Designing a minibinder against an ArsR-family regulator

How does a small helical protein hold on to a surface that is part oily and part charged? Our target, a DNA-binding transcriptional regulator of the ArsR family from Alphaproteobacteria, poses that problem. Its mostly helical site mixes a phenylalanine and a leucine with arginines, an aspartate and several hydroxyl groups. Covering nonpolar atoms is generally favorable, but a polar group that gives up its water needs a new partner.

Here is the target: MDETSALTAFAALSNESRLRVVKALVEAGPDGLSAGEIAERLGATPSRASFHLSALADAGLVTSTKQSRSVRYAVRFEAMGGLARYLLEDCCKGNATARSCCG

And here is the starting binder, 91 residues long: SLTMAMFERFLDRKMRELRKFLEAAIAEAKRKGKDPDAGKLKAALEVTDEFAAELKRRAKRHEASEAKLIIFRAQLTDRIGDLMEEQDELL

Modelled complex:
């Protein structure tokens, strides 16, 4: 993951609602959730959930798949891993202390 | 890379998302027998639209870097998200 992609991802994640959306999608796994299911979990309207999901998709952190009459969203785990690697390898230069905190 | 054209299209799309949201919110309030303050919501849209226009002007005037464009579009996205959250709590 390059610096531009990392900056885009950090900007998208620097939002309380979007962090909660990402955490819900991680818990749902590869099958993902619809905007309505996200809205229920967060106590928000489907429209607000859809806006946050669109912002996460724009940042490359989630994918969407049309399934029948609904759209399902799932976390792109390779993007999440790329962001973590960027922090540990590019920002922290593989510092042993930083790496040990992640196990 | 993120070009000025891509940046402008991104901001325009986010403003369309906000307009759609506000139209739905007004319709829902009316369906509930409420008299929504459409003037207040329209004013919020106009202020946000001017903010988006100012971001475009700043980006063009200063020949903004790709990193700056990423930050500018995030600022609009966050401002719209905050507005939507505020309206959900009122409706």
């Amino acid at each position: 993951m390059d610096e531009t992609s990392a900056l885009t991802a950090f900007a998208a994640l620097s939002n309380e609602s979007r962090l909660r959306v990402v955490k819900a999608l991680v818990e749902a796994g590869p099958d993902g959730l619809s905007a309505g299911e996200i809205a229920e979990r967060l106590g928000a309207t489907p429209s607000r959930a859809s806006f946050h999901l669109s912002a996460l998709a724009d940042a490359g952190l989630v994918t969407s798949t049309k399934q029948s009459r609904s759209v399902r969203y799932a976390v792109r785990f390779e993007a999440m891993g790329g962001l973590a690697r960027y922090l540990l390898e590019d920002c922290c230069k593989g510092n042993a202390t930083a790496r040990s905190c992640c196990g | 890379s993120l070009t000025m054209a891509m940046f402008e299209r991104f901001l325009d799309r986010k403003m369309r998302e906000l307009r759609k949201f506000l139209e739905a919110a007004i319709a829902e309030a009316k369906r509930k027998g409420k008299d929504p303050d459409a003037g207040k919501l329209k004013a919020a849209l106009e202020v946000t639209d001017e903010f988006a226009a100012e971001l475009k002007r700043r980006a063009k005037r200063h020949e903004a870097s790709e990193a700056k464009l990423i930050i500018f579009r995030a600022q609009l996205t966050d401002r719209i998200g905050d507005l939507m959250e505020e309206q959900d709590e009122l409706l």

All structures and outcomes here are computed, so a prediction, rather than an assay, decides each round. The binder faces the target with its first and third helices. Every replacement is made in the binder, and each variant is built from and compared with the best design so far, which we call the incumbent.

Round 1. We begin with arginine 13 to alanine, glutamate 66 to valine and arginine 73 to histidine. The variant binds the target much worse, probably. In the incumbent, Arg13 forms a salt bridge with the target's Asp58, while Glu66 rests against its Thr4 and Arg73 grazes its Thr8. Alanine cannot keep that bridge, which may matter. But the variant has no reliable modelled placement, so we cannot inspect its contacts or divide the blame.

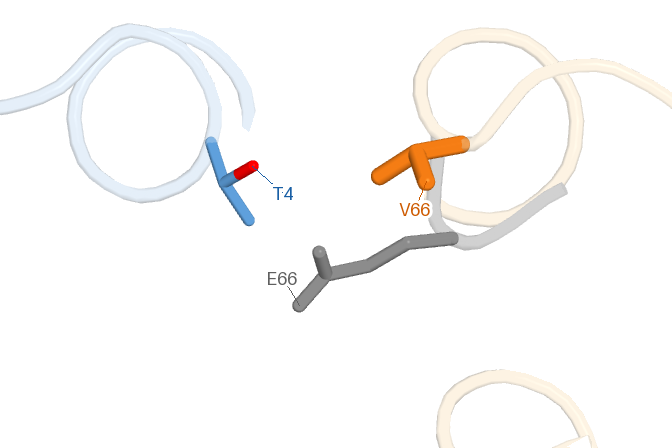
Glutamate 66 to valine beside the target's Thr4, with the old side chain in gray, the new one in orange and the target in blue. Only one of the repeated predictions is pictured each time, with dashes for its possible hydrogen bonds; a bond that most other predictions lack is treated as absent in the text.

Round 2. Next comes isoleucine 80 to tryptophan, on the third helix. Computed against the incumbent, the outcome is strongly negative for binding. Ile80 lies against the target's Phe51, a ring that the binder's Lys14, Glu17, Thr77 and Met84 also touch. With tryptophan, the complex no longer settles into a dependable arrangement. A reasonable inference is that this crowded spot has no room for a large, rigid ring.

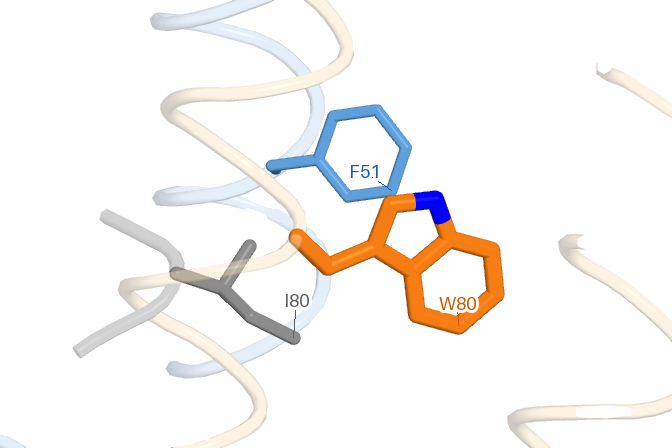
Isoleucine 80 to tryptophan, with the target's Phe51.

Round 3. Now we take arginine 13 to tyrosine, glutamate 66 to isoleucine and alanine 74 to serine. Computationally, this binder compares very unfavorably with the incumbent, and its position on the target is unresolved. As in round 1, it gives up the charge that pairs with the target's Asp58 and puts a branched hydrocarbon beside the target's Thr4. Serine also adds a hydroxyl where Ala74 lightly touches the target's Ala11. Any of these could contribute.

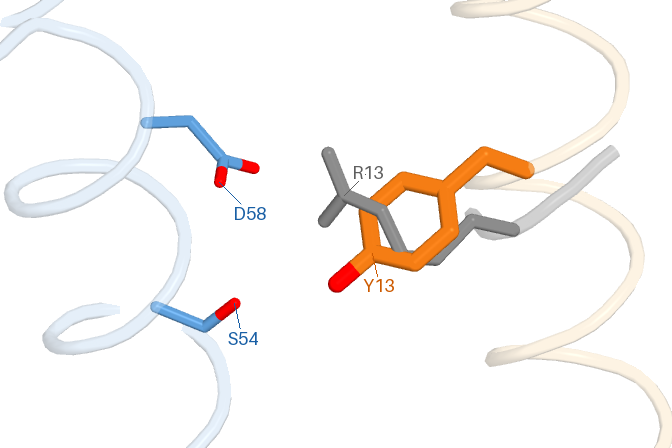
Arginine 13 to tyrosine, with the target's Ser54 and Asp58.

Round 4. The replacements are glutamate 17 to tyrosine, methionine 84 to lysine and aspartate 88 to threonine. The variant probably binds far worse. Glu17 and Met84 both line the target's Phe51, and Asp88 pairs with its Arg48. Adding bulk and a positive charge around the ring while removing the arginine's partner could be costly, though the prediction offers no trustworthy geometry to check.

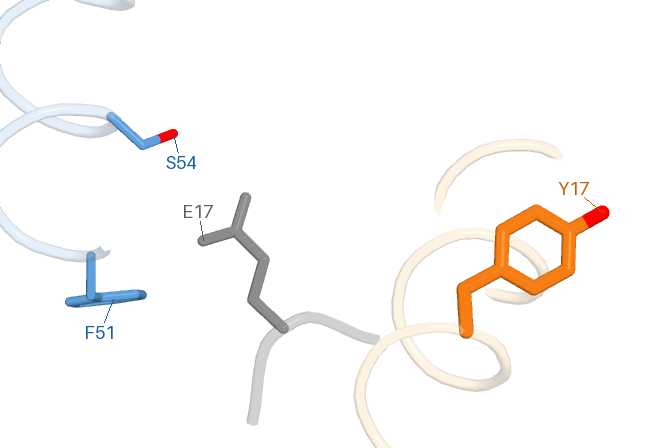
Glutamate 17 to tyrosine, laid onto the earlier design's pose, with the target's Phe51 and Ser54.

Round 5. Here we change isoleucine 70 to alanine. The computed outcome is sharply negative for binding, with no well-defined complex. Ile70 nestles among the target's Thr4, Leu7 and Thr8, and alanine's methyl group can cover little of that surface. Because the replacement comes alone, we can infer that this patch, well away from the target's Phe51, helps hold the binder in place.

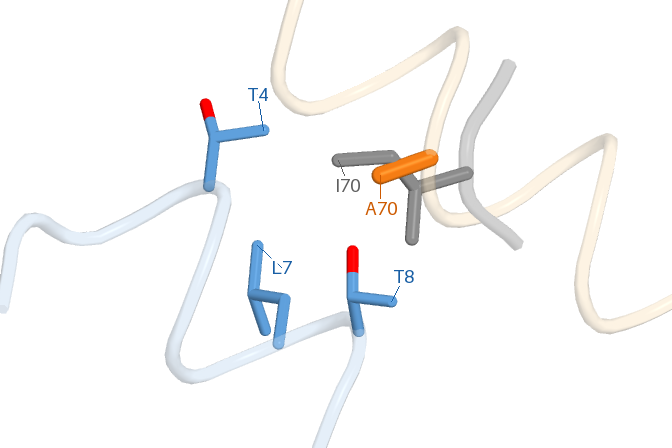
Isoleucine 70 to alanine, with the target's Thr4, Leu7 and Thr8.

Round 6. Consider glutamate 85 to arginine. In the computation, this binder fares much less favorably than the incumbent. Glu85 makes a salt bridge with the target's Arg48, and the replacement turns an attractive pair into neighboring positive charges. No convincing docked structure emerges, and the loss of the acid, perhaps compounded by repulsion, is the likely reason.

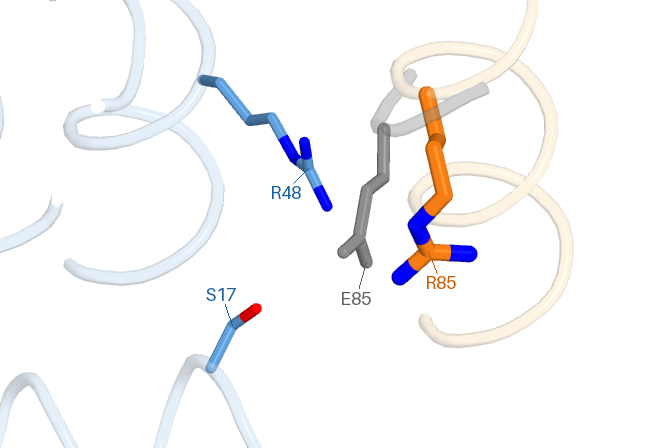
Glutamate 85 to arginine, with the target's Ser17 and Arg48.

Round 7. We combine phenylalanine 10 to tryptophan, threonine 77 to isoleucine and glutamate 85 to leucine. The variant is expected to bind much worse. Phe10 leans on the target's Asp58 and Thr77 on its Phe51, and both side chains grow. Leucine removes the acid facing the target's Arg48, echoing round 6. With the binding geometry now uncertain, we cannot separate crowding from lost charge.

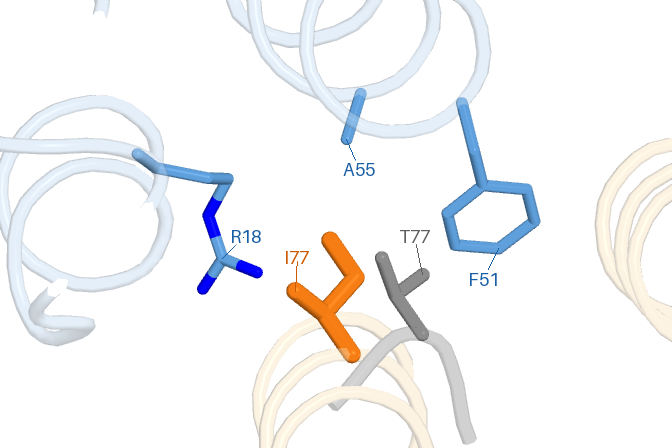
Threonine 77 to isoleucine, with the target's Arg18, Phe51 and Ala55.

Round 8. We turn to glycine 81 to alanine. Set against the incumbent, the computed outcome is strongly positive for binding. Gly81 only skims the target's Phe51 and His52, whereas Ala81 sits firmly against Phe51. The added methyl group appears to fill a small gap beside the ring. Alanine also favors a helix more than glycine does, which may steady the third helix. This variant becomes the incumbent, and Ala81 is carried forward.

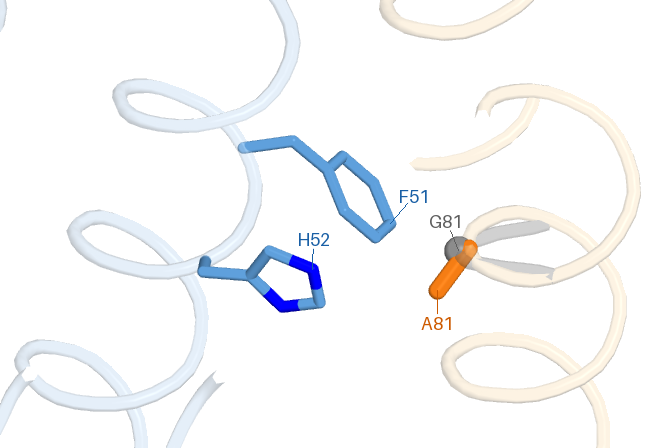
Glycine 81 to alanine, with the target's Phe51 and His52.

Round 9. This round brings arginine 13 to phenylalanine, alanine 67 to valine and alanine 74 to valine. Computationally, the binder falls far behind the new incumbent and finds no secure placement. Ala67 and Ala74 just brush the target's Leu7 and Ala11, respectively. Branched valines might fit poorly there, but the salt bridge from Arg13 to the target's Asp58 is removed too, so the cause stays open.

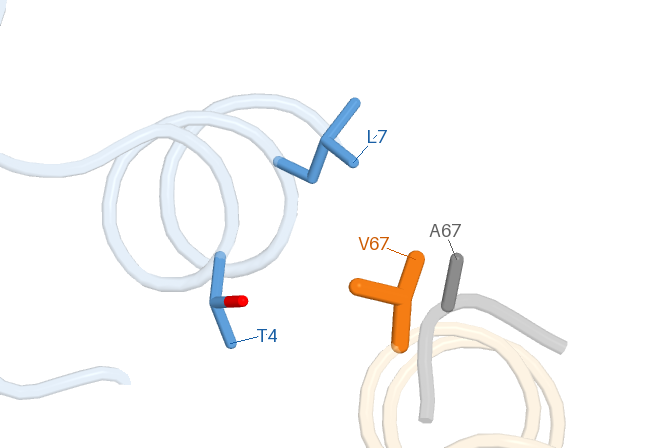
Alanine 67 to valine, with the target's Thr4 and Leu7.

Round 10. Take arginine 13 to phenylalanine, arginine 73 to tryptophan and aspartate 78 to isoleucine. Binding is probably much worse. Arg13 and Asp78 form salt bridges with the target's Asp58 and Arg18, and neither new side chain can do so. Tryptophan adds bulk where Arg73 scarcely reaches the target's Thr8. The model cannot seat this variant with any assurance, plausibly because hydrophobic groups now face charges.

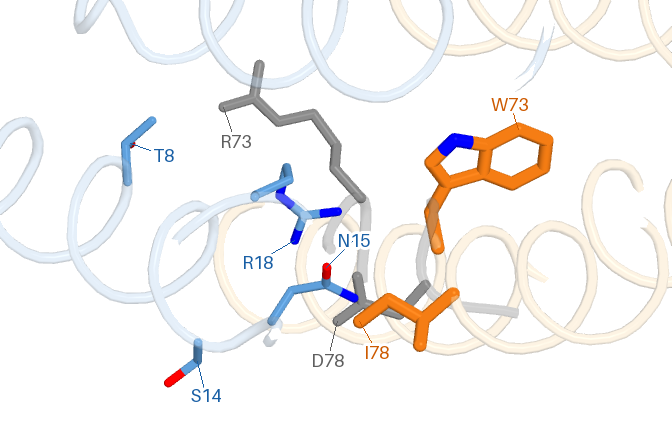
Aspartate 78 to isoleucine and arginine 73 to tryptophan, laid onto the earlier design's pose, with the target's Thr8, Ser14, Asn15 and Arg18.

Round 11. Along the third helix, we try glutamate 66 to glutamine, alanine 74 to tryptophan and threonine 77 to aspartate. The computed outcome is heavily negative for binding, and the new contacts cannot be read reliably. Glutamine is a mild change beside the target's Thr4. Tryptophan, however, needs far more room than alanine near the target's Ala11, and aspartate puts a charge where Thr77 meets the target's Phe51. Both are suspects.

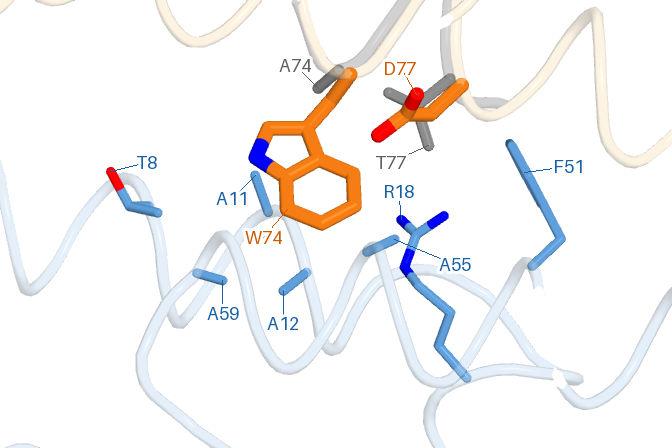
Alanine 74 to tryptophan and threonine 77 to aspartate, with target residues including Ala11, Arg18, Phe51 and Ala55.

Round 12. Next are lysine 14 to alanine, isoleucine 70 to glutamate and methionine 84 to leucine. The binder is computed to do far less well than the incumbent, with no clear binding mode. Lys14 lies along the target's Phe51, hydrogen bonds to its Ser54 and pairs with its Asp58, all beyond alanine's reach. Position 70 again loses its large hydrophobic side chain, consistent with round 5. The effect of leucine, where Met84 touches the target's Arg48 and Phe51, is hidden among these changes.

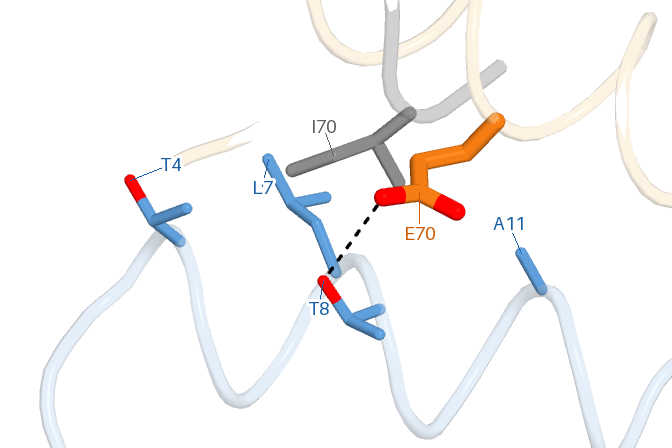
Isoleucine 70 to glutamate, with the target's Thr4, Leu7, Thr8 and Ala11.

Round 13. We try phenylalanine 10 to tryptophan, phenylalanine 21 to arginine and arginine 73 to serine. This variant is predicted to bind much worse. Phe21 covers the target's Ser47, so arginine there may bring unwelcome positive charge near the target's Arg48. The other replacements alter contacts with the target's Asp58 and Thr8. Without a credible structure, we cannot say which matters most.

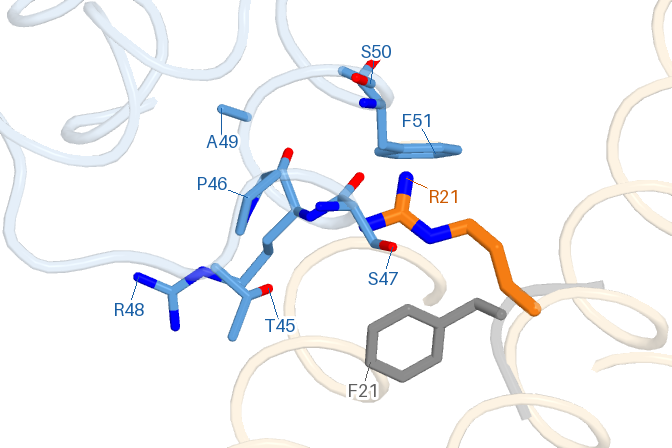
Phenylalanine 21 to arginine, laid onto the earlier design's pose, with the target's stretch from Thr45 to Phe51.

Round 14. Now come phenylalanine 10 to leucine, alanine 67 to valine and aspartate 78 to serine. Relative to the incumbent, the computed outcome is deeply negative for binding, and the docking is ambiguous. Leucine offers less surface to the target's Asp58, and valine adds bulk near its Leu7. Serine cannot replace the salt bridge from Asp78 to the target's Arg18. That loss is shared with round 10, which is suggestive, although neither round isolates it.

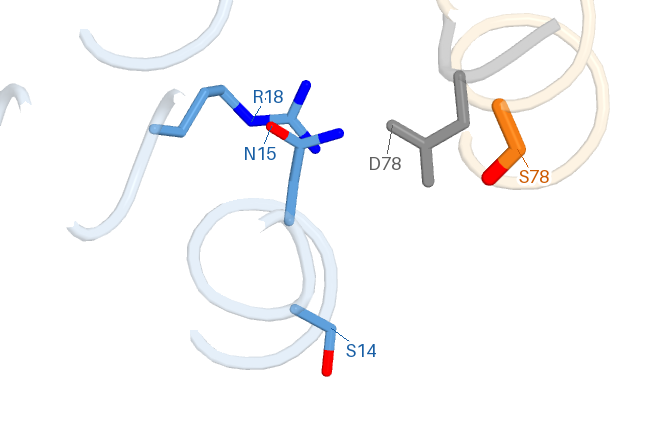
Aspartate 78 to serine, laid onto the earlier design's pose, with the target's Ser14, Asn15 and Arg18.

Round 15. The set here is glutamate 17 to aspartate, alanine 67 to methionine and isoleucine 80 to phenylalanine. Computationally, it compares very poorly with the incumbent and yields no firm placement. Glu17 and Ile80 both flank the target's Phe51. One is shortened and the other becomes aromatic, while methionine lengthens the side chain near the target's Leu7. Crowding at position 80 would agree with round 2, but it need not be the only cause.

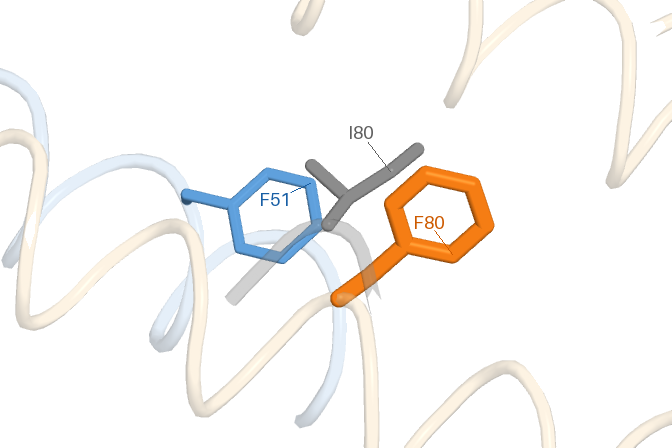
Isoleucine 80 to phenylalanine, laid onto the earlier design's pose, with the target's Phe51.

Round 16. We make leucine 18 to glycine, lysine 40 to glutamine and aspartate 88 to glutamate. The variant binds the target better, probably. Asp88 already pairs with the target's Arg48 and hydrogen bonds to its Thr45. The longer Glu88 keeps those interactions and adds a hydrogen bond to the Thr45 backbone. Leu18 has no steady target contact, while Gly18 grazes the target's Phe51. Position 40, on the second helix, has no lasting contact either way.

Elsewhere, the binder's Glu17 gains a hydrogen bond to the target's Ser54. Phe21 now touches the target's Ser50 and hydrogen bonds through its own backbone to the target's Ser47, while Ile71 loses contact with the target's Leu7. Glutamate's reach may help, and removing the leucine may let the first helix settle differently, but no replacement can take the credit alone. All three are carried forward in the new incumbent.

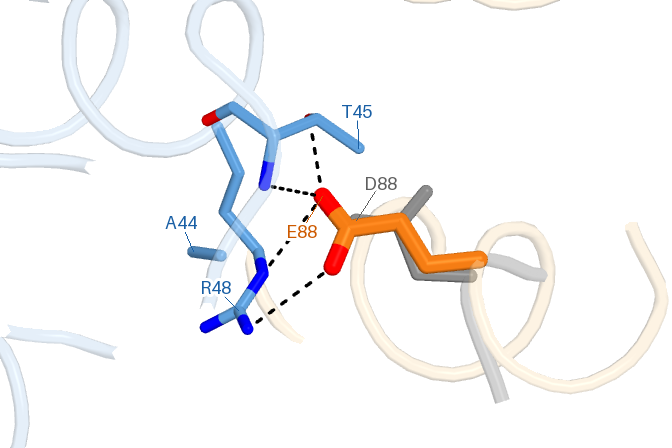
Aspartate 88 to glutamate, with the target's Ala44, Thr45 and Arg48.

Round 17. On the first helix, we change methionine 4 to glutamate, glutamate 8 to glutamine and phenylalanine 10 to tryptophan. The computed outcome is negative for binding. Positions 4 and 8 make no steady target contact before or after. Phe10 rests against the target's Asp58, but Trp10 hardly touches it. Glu17 also loses contact with the target's Phe51, and Met84 with its Ser47. The larger ring may disturb the fit, although indirect effects of the other replacements remain possible.

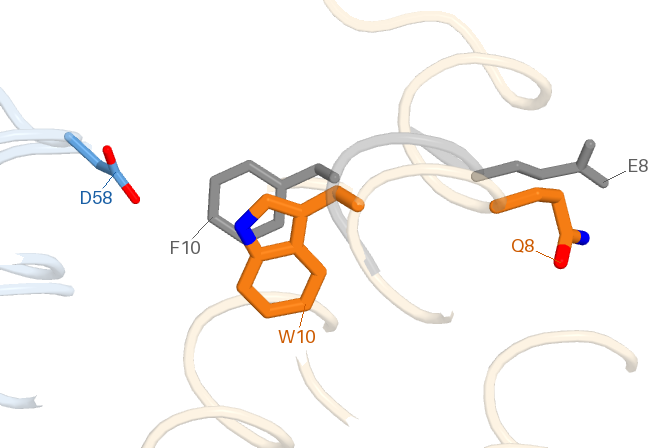
Phenylalanine 10 to tryptophan and glutamate 8 to glutamine, with the target's Asp58.

The best design overall is therefore the incumbent from round 16, carrying Gly18, Gln40, Ala81 and Glu88. It has a confidently modelled interface and is predicted to bind far better than the starting binder.

Its sequence is: SLTMAMFERFLDRKMREGRKFLEAAIAEAKRKGKDPDAGQLKAALEVTDEFAAELKRRAKRHEASEAKLIIFRAQLTDRIADLMEEQEELL

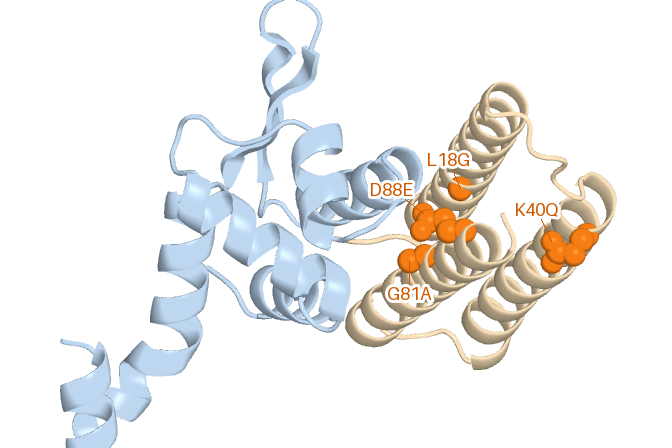
The final complex, with the target in pale blue, the binder in pale orange and the side chains that differ from the start as orange spheres.

So what does this target want? The predictions favor a close fit around its Phe51, supplied by the binder's Lys14, Glu17, Phe21, Thr77, Ile80, Ala81 and Met84. The clearest lessons are alanine rather than glycine at 81, and isoleucine rather than a bulky aromatic at 80. They also favor a substantial hydrophobic side chain at 70, against the target's Leu7 and Thr8, with Glu66 hydrogen bonding to its Thr4 nearby.

Around these patches, the predictions favor complementary charge. The binder's Arg13 and Lys14 pair with the target's Asp58, with Phe10 alongside. Asp78 meets the target's Arg18 and Asn15. Glu85 and Glu88 face the target's Arg48, although in the final model Glu85 only lies against it, while Glu88 makes the salt bridge and also reaches the target's Thr45. Most of these preferences rest on combined replacements, so they are more tentative. On the computed evidence, the things to avoid are large rings crowding the target's Phe51, a small or charged residue at binder position 70, a positive charge at 85, and the exchange of salt-bridging side chains for hydrophobic ones.